Interface mutations in a nanobody directed at a Rhodococcus DUF3263 protein

The target was a DUF3263 domain-containing protein from an unclassified Rhodococcus. Its site was a largely helical surface that mixed hydrophobic, aromatic and charged side chains.

Target sequence: MRTTPHSRETFDLVNFAAKWHPYGGASAEEIMVTFGLTPELYELRLGHALDFYRSEQLHLSQELHRNMRSFCWKRVERRERGCTRTATP

Starting nanobody sequence: QVQLQESGGGLVQPGGSLRLSCAASGSISSIDSVGWYRQAPGKQREPVAISLSGGTLEYAEPVKGRFTISRDNAQNKVYLQMNSLKPEDTAVYYCWLINSSKSSLSWGQGTQVTVSS

Backbone model:
Amino acid sequence: MRTTPHSRETFDLVNFAAKWHPYGGASAEEIMVTFGLTPELYELRLGHALDFYRSEQLHLSQELHRNMRSFCWKRVERRERGCTRTATP
Amino acid sequence: QVQLQESGGGLVQPGGSLRLSCAASGSISSIDSVGWYRQAPGKQREPVAISLSGGTLEYAEPVKGRFTISRDNAQNKVYLQMNSLKPEDTAVYYCWLINSSKSSLSWGQGTQVTVSS
């Protein structure tokens, strides 16, 4: 418990994202087949998980964790740019 | 869409308590998760607490045992009870909400919490 997320679903999202990160991230099809999520909802849940938990809890190196978080939130921001959004007020 | 408004911030002495409220309005059909972030001057935002769609509550390590998140789905409100406040808790606190039907993230305007003697 101390070193893992409380939710199995959160841990599965992060492990999946780590698997696909070297290849530029998972496709919408892979996300839907694996989780039944739209890419938008997947990225929102993933982004918060990467913000909320430490690298040790997610079993990621600090570098990979940082890169995944940056990559995830850049995609969220790019998608929401059509609605004039920022990550914070 | 969904609009969020925080309230309940202010100036408090160390050891004191505050209760933050976040009122959600607009077209809310399904709430995935809600939570609180904070941002202190010169720092990046950091997570504080989250209430996941399944009801699981999570807290950042610096606030465990002192802060409690709760939600009132009938009134579309989220609360953050902050006890045993420390100067390190000084920040602007933002609530956030993920609407699962729209796959969207909403943020509030923020409320200032200042813990100082």

All structures and binding effects described here were predicted rather than measured. Residues are numbered sequentially along each chain, not by an antibody scheme.

In the starting binder's CDR3, Trp96 lay against target His48, Ile98 against target Leu44, and Leu105 against target Leu44 and Trp73, while Ser103 hydrogen-bonded to target Thr38. Framework Tyr37 hydrogen-bonded to target His48 and Asp51, and CDR1 Asp32 formed a salt bridge with target Arg45. Binder Pro47, Ile50 and Glu58 gathered around target Phe52. Each trial mutated the best binder so far, termed the reference, and was judged against it.

When Leu52Thr was put into the binder, predicted affinity held. Neither side chain made steady contact with the target from this CDR2 position, and the starting design remained the reference.

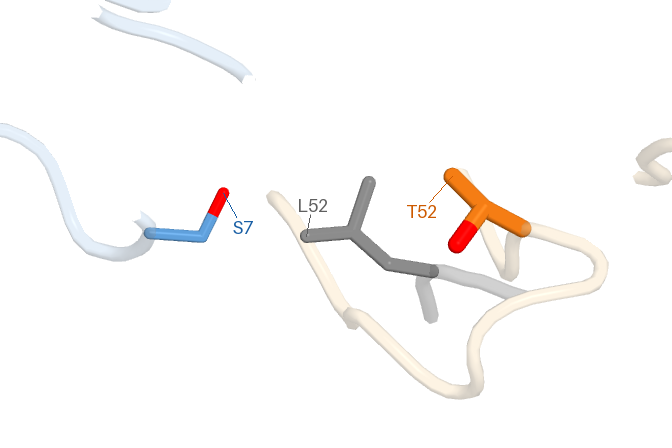
Leu52Thr is shown with target Ser7, with the old side chain gray, the new one orange and the target blue. These views use one predicted model apiece and draw its polar contacts as dashes; the text counts only contacts that most of the models share.

The binder was next altered by Leu105Ile, and its modelled grip loosened. No reliable pose emerged to show what became of the leucine's contacts with target Leu44 and Trp73. Isoleucine branches nearer the backbone, which may have suited that space poorly.

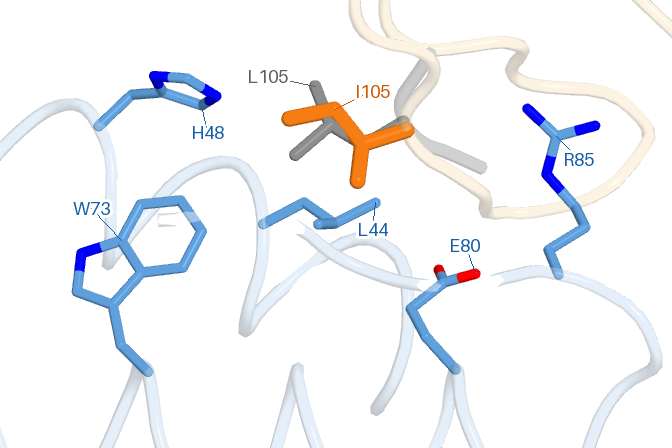
Leu105Ile is shown with target Leu44, His48, Trp73 and Glu80.

The binder carrying Ser103Asn was predicted to fall far short of the reference. Serine had hydrogen-bonded to target Thr38 while fitting against target Glu40 and Leu41. The variant could not be placed confidently, so crowding by the larger amide was only a possible cause.

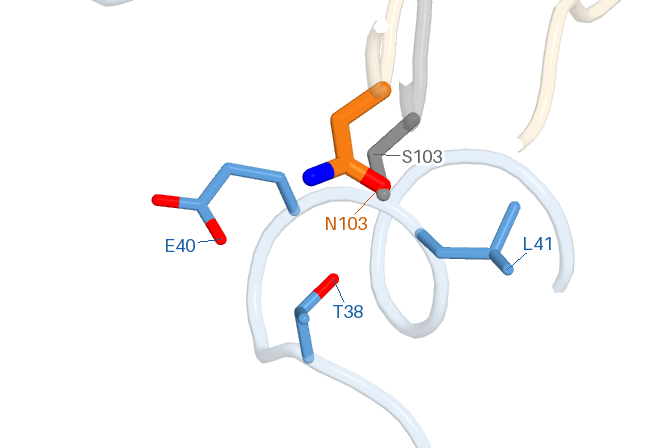
Ser103Asn is shown with target Thr38, Glu40 and Leu41.

Engineered into the reference, Ser53Leu/Gly55Ser/Ser101Ile preserved computed binding. Binder Ser53 had only grazed target Arg45, and none of the new residues found a steady partner. The set was not kept.

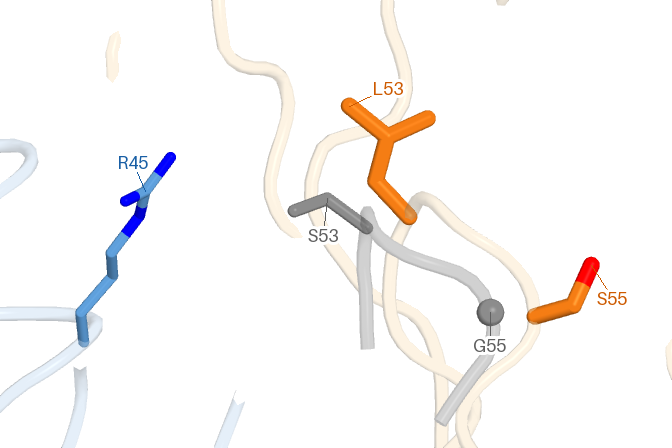
Ser53Leu and Gly55Ser are shown with target Arg45.

Variant Glu58Arg/Trp96Ser/Ser103Lys behaved in prediction as a severely compromised binder. It replaced residues that had met target His6 and Phe52, His48, and the patch around Thr38, respectively. No dependable pose resulted, and the loss could not be assigned to one mutation.

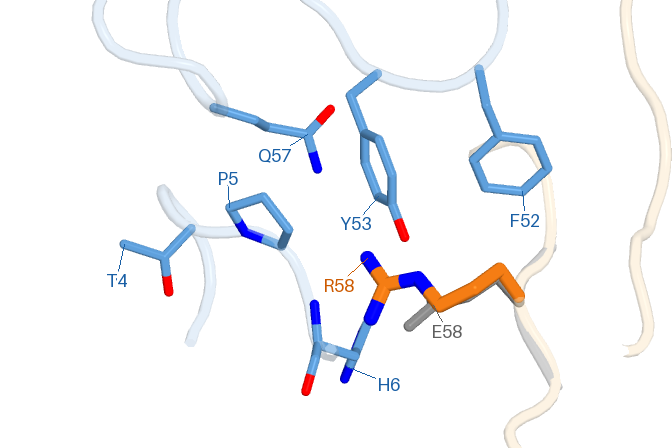
Glu58Arg, laid onto the earlier design's pose, is shown with target His6, Phe52 and Tyr53.

When Leu57Thr/Glu58Asp/Tyr59Arg was introduced, predicted affinity rose. In CDR2, Asp58 kept the contact with target Phe52 and gained a hydrogen bond to target Tyr53, whereas Thr57 and Arg59 only brushed the target. Binder Pro47 lost its contact with target Asp51. The shorter acid may have met the tyrosine hydroxyl favorably, although this trial did not isolate it. The triple variant became the reference.

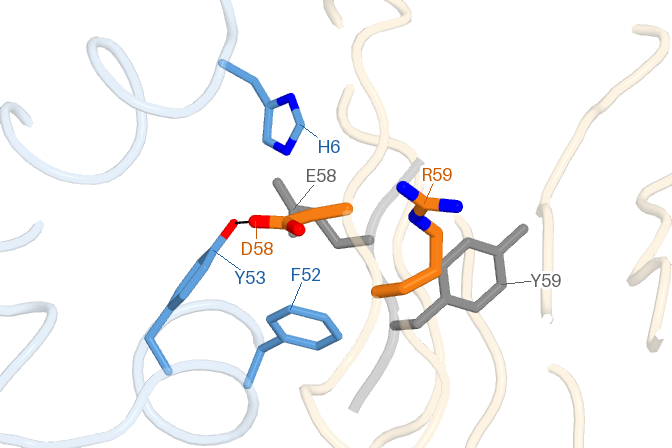
Glu58Asp and Tyr59Arg are shown with target His6, Phe52 and Tyr53.

This binder was altered by Ser33Arg, which greatly loosened its predicted grip. The CDR1 serine had made no steady contact, and the variant had no reliable pose. A bulky cation near target Arg45 and His48 may have brought repulsion or crowding.

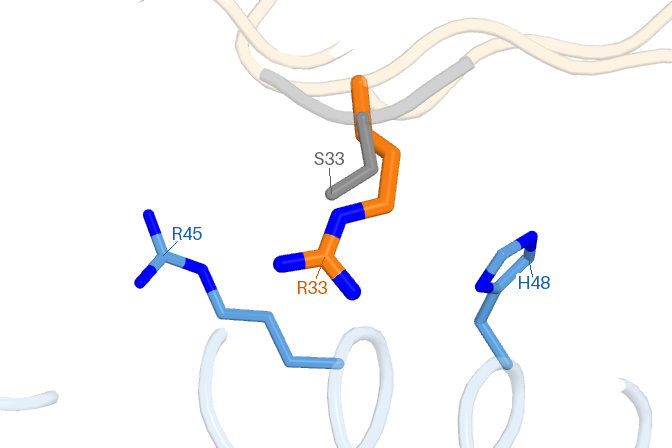
Ser33Arg is shown with target Arg45 and His48.

With Ile50Phe, the binder matched the reference in modelled binding. The ring kept the contact with target Phe52 and also reached target Tyr53, but the added aromatic contact brought no evident benefit, and isoleucine stayed.

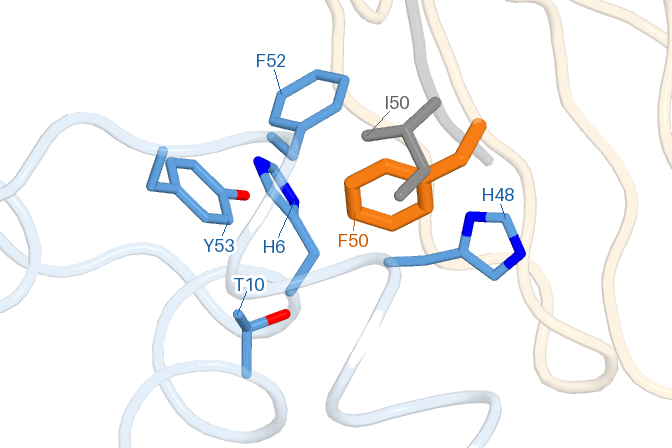
Ile50Phe is shown with target His48, Phe52 and Tyr53.

Built into the reference, Val34Ala tightened predicted binding and was carried forward. Neither residue at this CDR1 position steadily touched the target, so contacts did not explain the gain. An indirect effect on how the loop sat was possible.

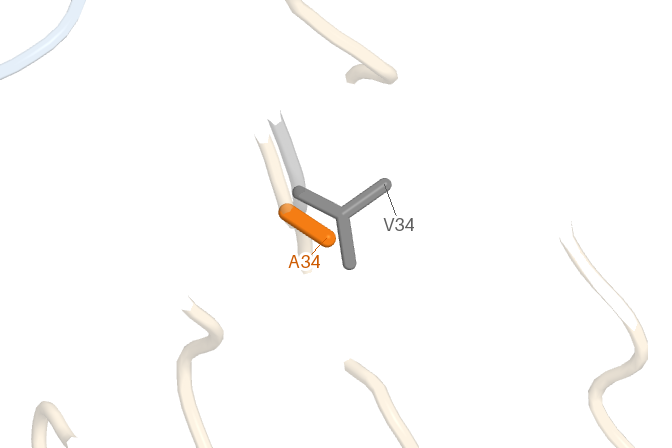
Val34Ala is shown, with no target residue close enough to be drawn.

Variant Thr56Ser was computed to be equivalent to the new reference and was not retained. In CDR2, a glancing contact with target His6 gave way to one with target Ser7, while binder Asp58 added packing against target Tyr53.

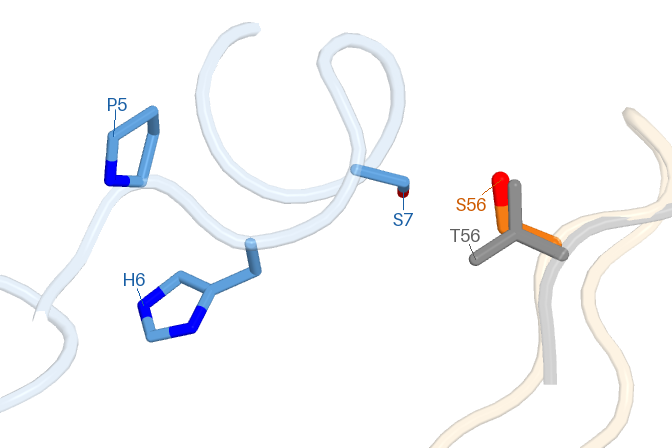
Thr56Ser is shown with target Pro5, His6 and Ser7.

When Trp96Ser was introduced alone, predicted affinity fell. Serine scarcely reached target His48, against which the indole had rested. Binder Tyr37 also lost target Asp51, and binder Leu105 lost target Leu44. New contacts by binder Asp58 and Ile98 did not compensate, suggesting that the large ring supported the surrounding interface.

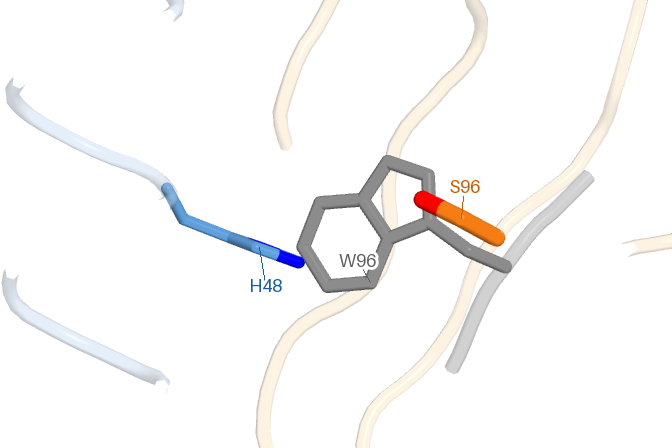
Trp96Ser is shown with target His48.

The binder was then altered by the reversion Asp58Glu, and its computed grip loosened. Glutamate still touched target Phe52 and hydrogen-bonded to target Tyr53, and binder Tyr37 gained a hydrogen bond to target His48. The contacts therefore left the loss unexplained, although the result suggested that aspartate had contributed to the earlier triple variant's gain.

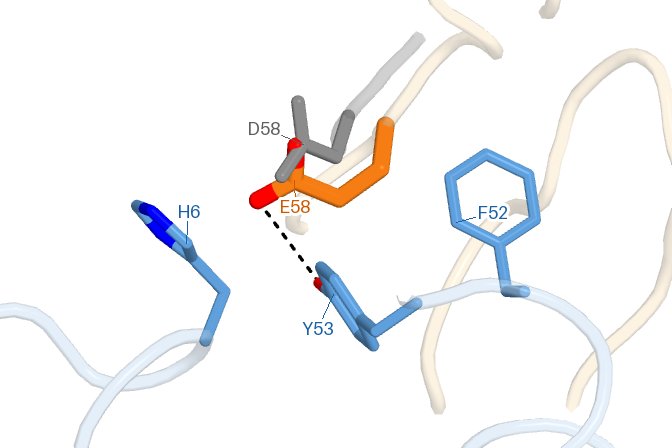
Asp58Glu is shown with target His6, Phe52 and Tyr53.

The binder carrying Leu105Gln outperformed the reference in predicted binding and replaced it. Glutamine preserved the packing against target Leu44 and Trp73 while adding hydrogen bonds to target His48 and Glu80. Its methylenes probably served the hydrophobic part of this patch and its amide the polar edge. Elsewhere, hydrogen bonds returned between binder Tyr37 and target His48 and between binder Ser103 and target Thr38, and binder Ile98 reached target Arg45.

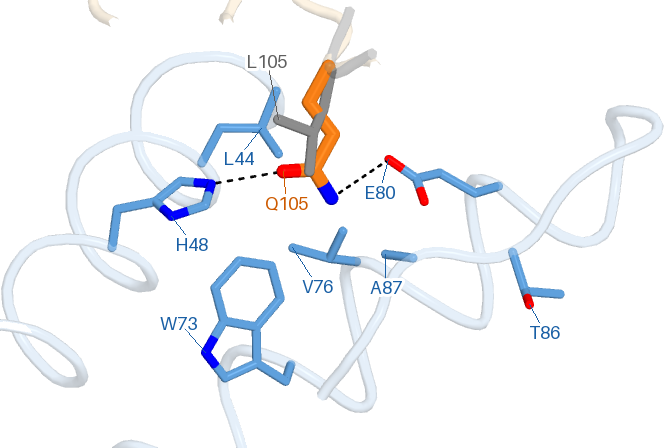
Leu105Gln is shown with target Leu44, His48, Trp73 and Glu80.

Engineered into this reference, Trp96Asn greatly weakened modelled binding. Asparagine hydrogen-bonded to target His48, but binder Tyr37 lost its packing on that histidine and both its packing and its hydrogen bond with target Asp51. As with serine, a small polar residue seemed unable to replace the broad aromatic surface.

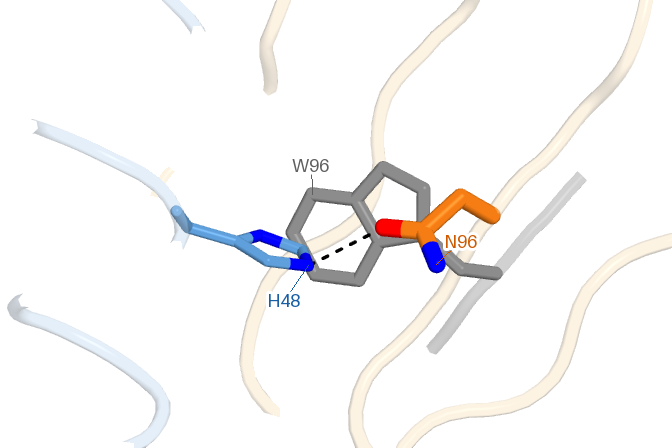
Trp96Asn is shown with target His48.

Variant Asp58Leu behaved in prediction like the reference, which kept its aspartate. Leucine gave up the contact with target His6 and the hydrogen bond to target Tyr53, but lay against both that tyrosine and target Phe52. Hydrophobic packing may have offset the lost polar interaction.

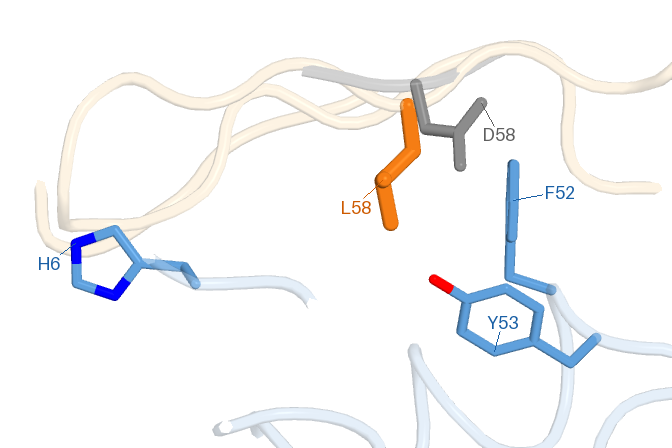
Asp58Leu is shown with target His6, Phe52 and Tyr53.

When Leu52Gly was put into the binder, expected affinity held, and the reference stood. Leucine had only skimmed target Ser7, Thr10 and Tyr53, and glycine made no steady contact, consistent with a dispensable side chain.

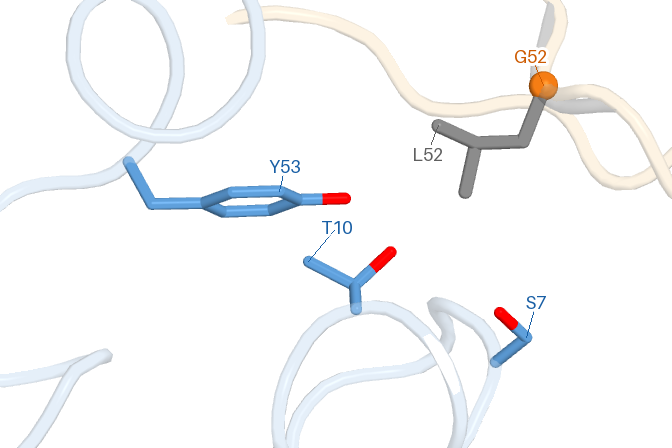
Leu52Gly is shown with target Ser7, Thr10 and Tyr53.

The binder was altered by Ile98Tyr, and its predicted grip loosened sharply. Tyrosine kept target Leu44 but exchanged target Arg45 for Leu41, while binder Ser103 lost its hold on target Thr38, Glu40 and Leu41. The larger ring probably displaced that stretch of CDR3.

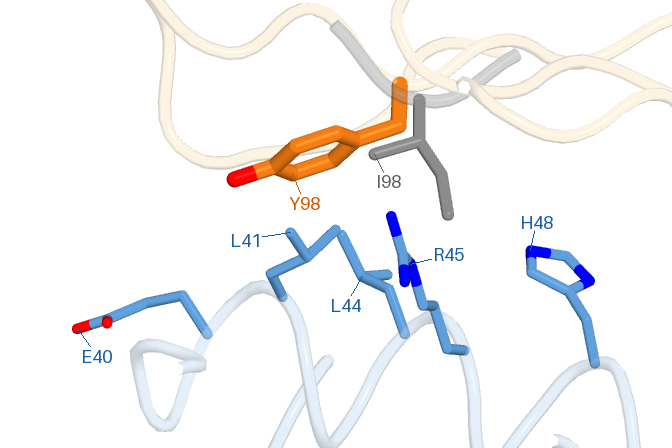
Ile98Tyr is shown with target Glu40, Leu41, Leu44 and Arg45.

Carrying Ser53His, the binder matched the reference in computed binding. Histidine packed against and hydrogen-bonded to target Glu9 and Arg45, which serine had hardly reached. The cost of stripping water from these charged groups may have cancelled the gain, and the mutation was not kept.

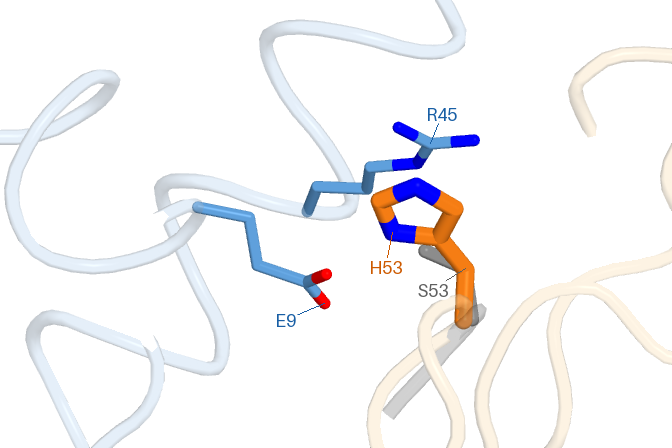
Ser53His is shown with target Glu9 and Arg45.

Introduced into the reference, Leu52Phe/Ser53Thr/Arg59Tyr preserved predicted binding. Binder Phe52 settled against target His6 and Tyr53, and binder Thr53 against target Arg45, while position 59 still only grazed target Phe52. These extra CDR2 contacts gave no clear advantage and were not adopted.

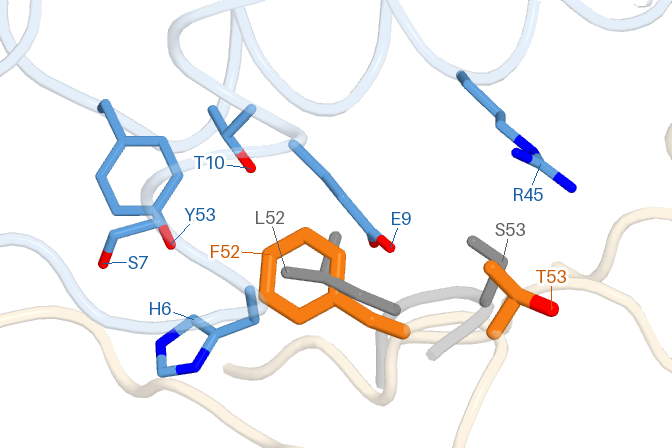
Leu52Phe and Ser53Thr are shown with target His6, Glu9, Arg45 and Tyr53.

The best design overall carried Val34Ala/Leu57Thr/Glu58Asp/Tyr59Arg/Leu105Gln and was predicted to bind far better than the starting nanobody. In its confidently modelled interface, framework Arg45 also hydrogen-bonded to the backbone of target Pro89, and framework Trp107 lay against target His48 and Thr88.

Final sequence: QVQLQESGGGLVQPGGSLRLSCAASGSISSIDSAGWYRQAPGKQREPVAISLSGGTTDRAEPVKGRFTISRDNAQNKVYLQMNSLKPEDTAVYYCWLINSSKSSQSWGQGTQVTVSS

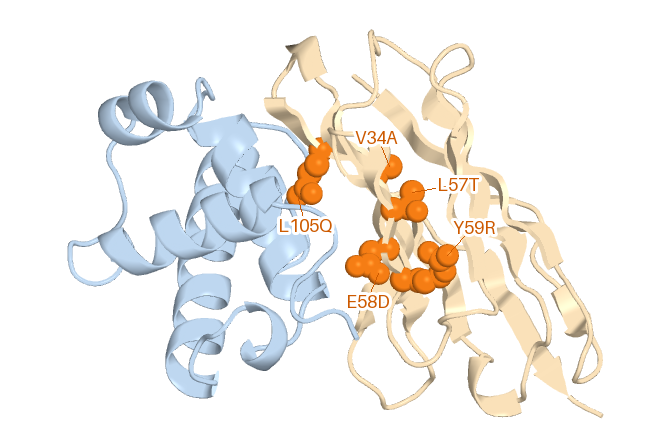
The final complex is shown with the target pale blue, the binder pale orange and side chains that differ from the start as orange spheres.

Taken together, the predictions favored a binder that surrounded target His48 and Leu44 with CDR3 and framework residues. They preferred a large aromatic at binder position 96, a compact aliphatic at 98, a small hydroxyl-bearing residue at 103, and glutamine at 105 to combine packing with hydrogen bonds. Binder Asp32 and Tyr37 supplied polar contacts but were never varied. Against target Phe52 and Tyr53, binder position 58 did best with aspartate or leucine, and position 50 accepted isoleucine or phenylalanine. Alanine was preferred to valine at 34, while the substitutions tried at 52, 53 and 56 mattered little. The predictions disfavored arginine at 33, glutamate at 58, small polar residues at 96, tyrosine at 98, asparagine at 103 and isoleucine at 105, and new contacts alone did not ensure stronger predicted binding.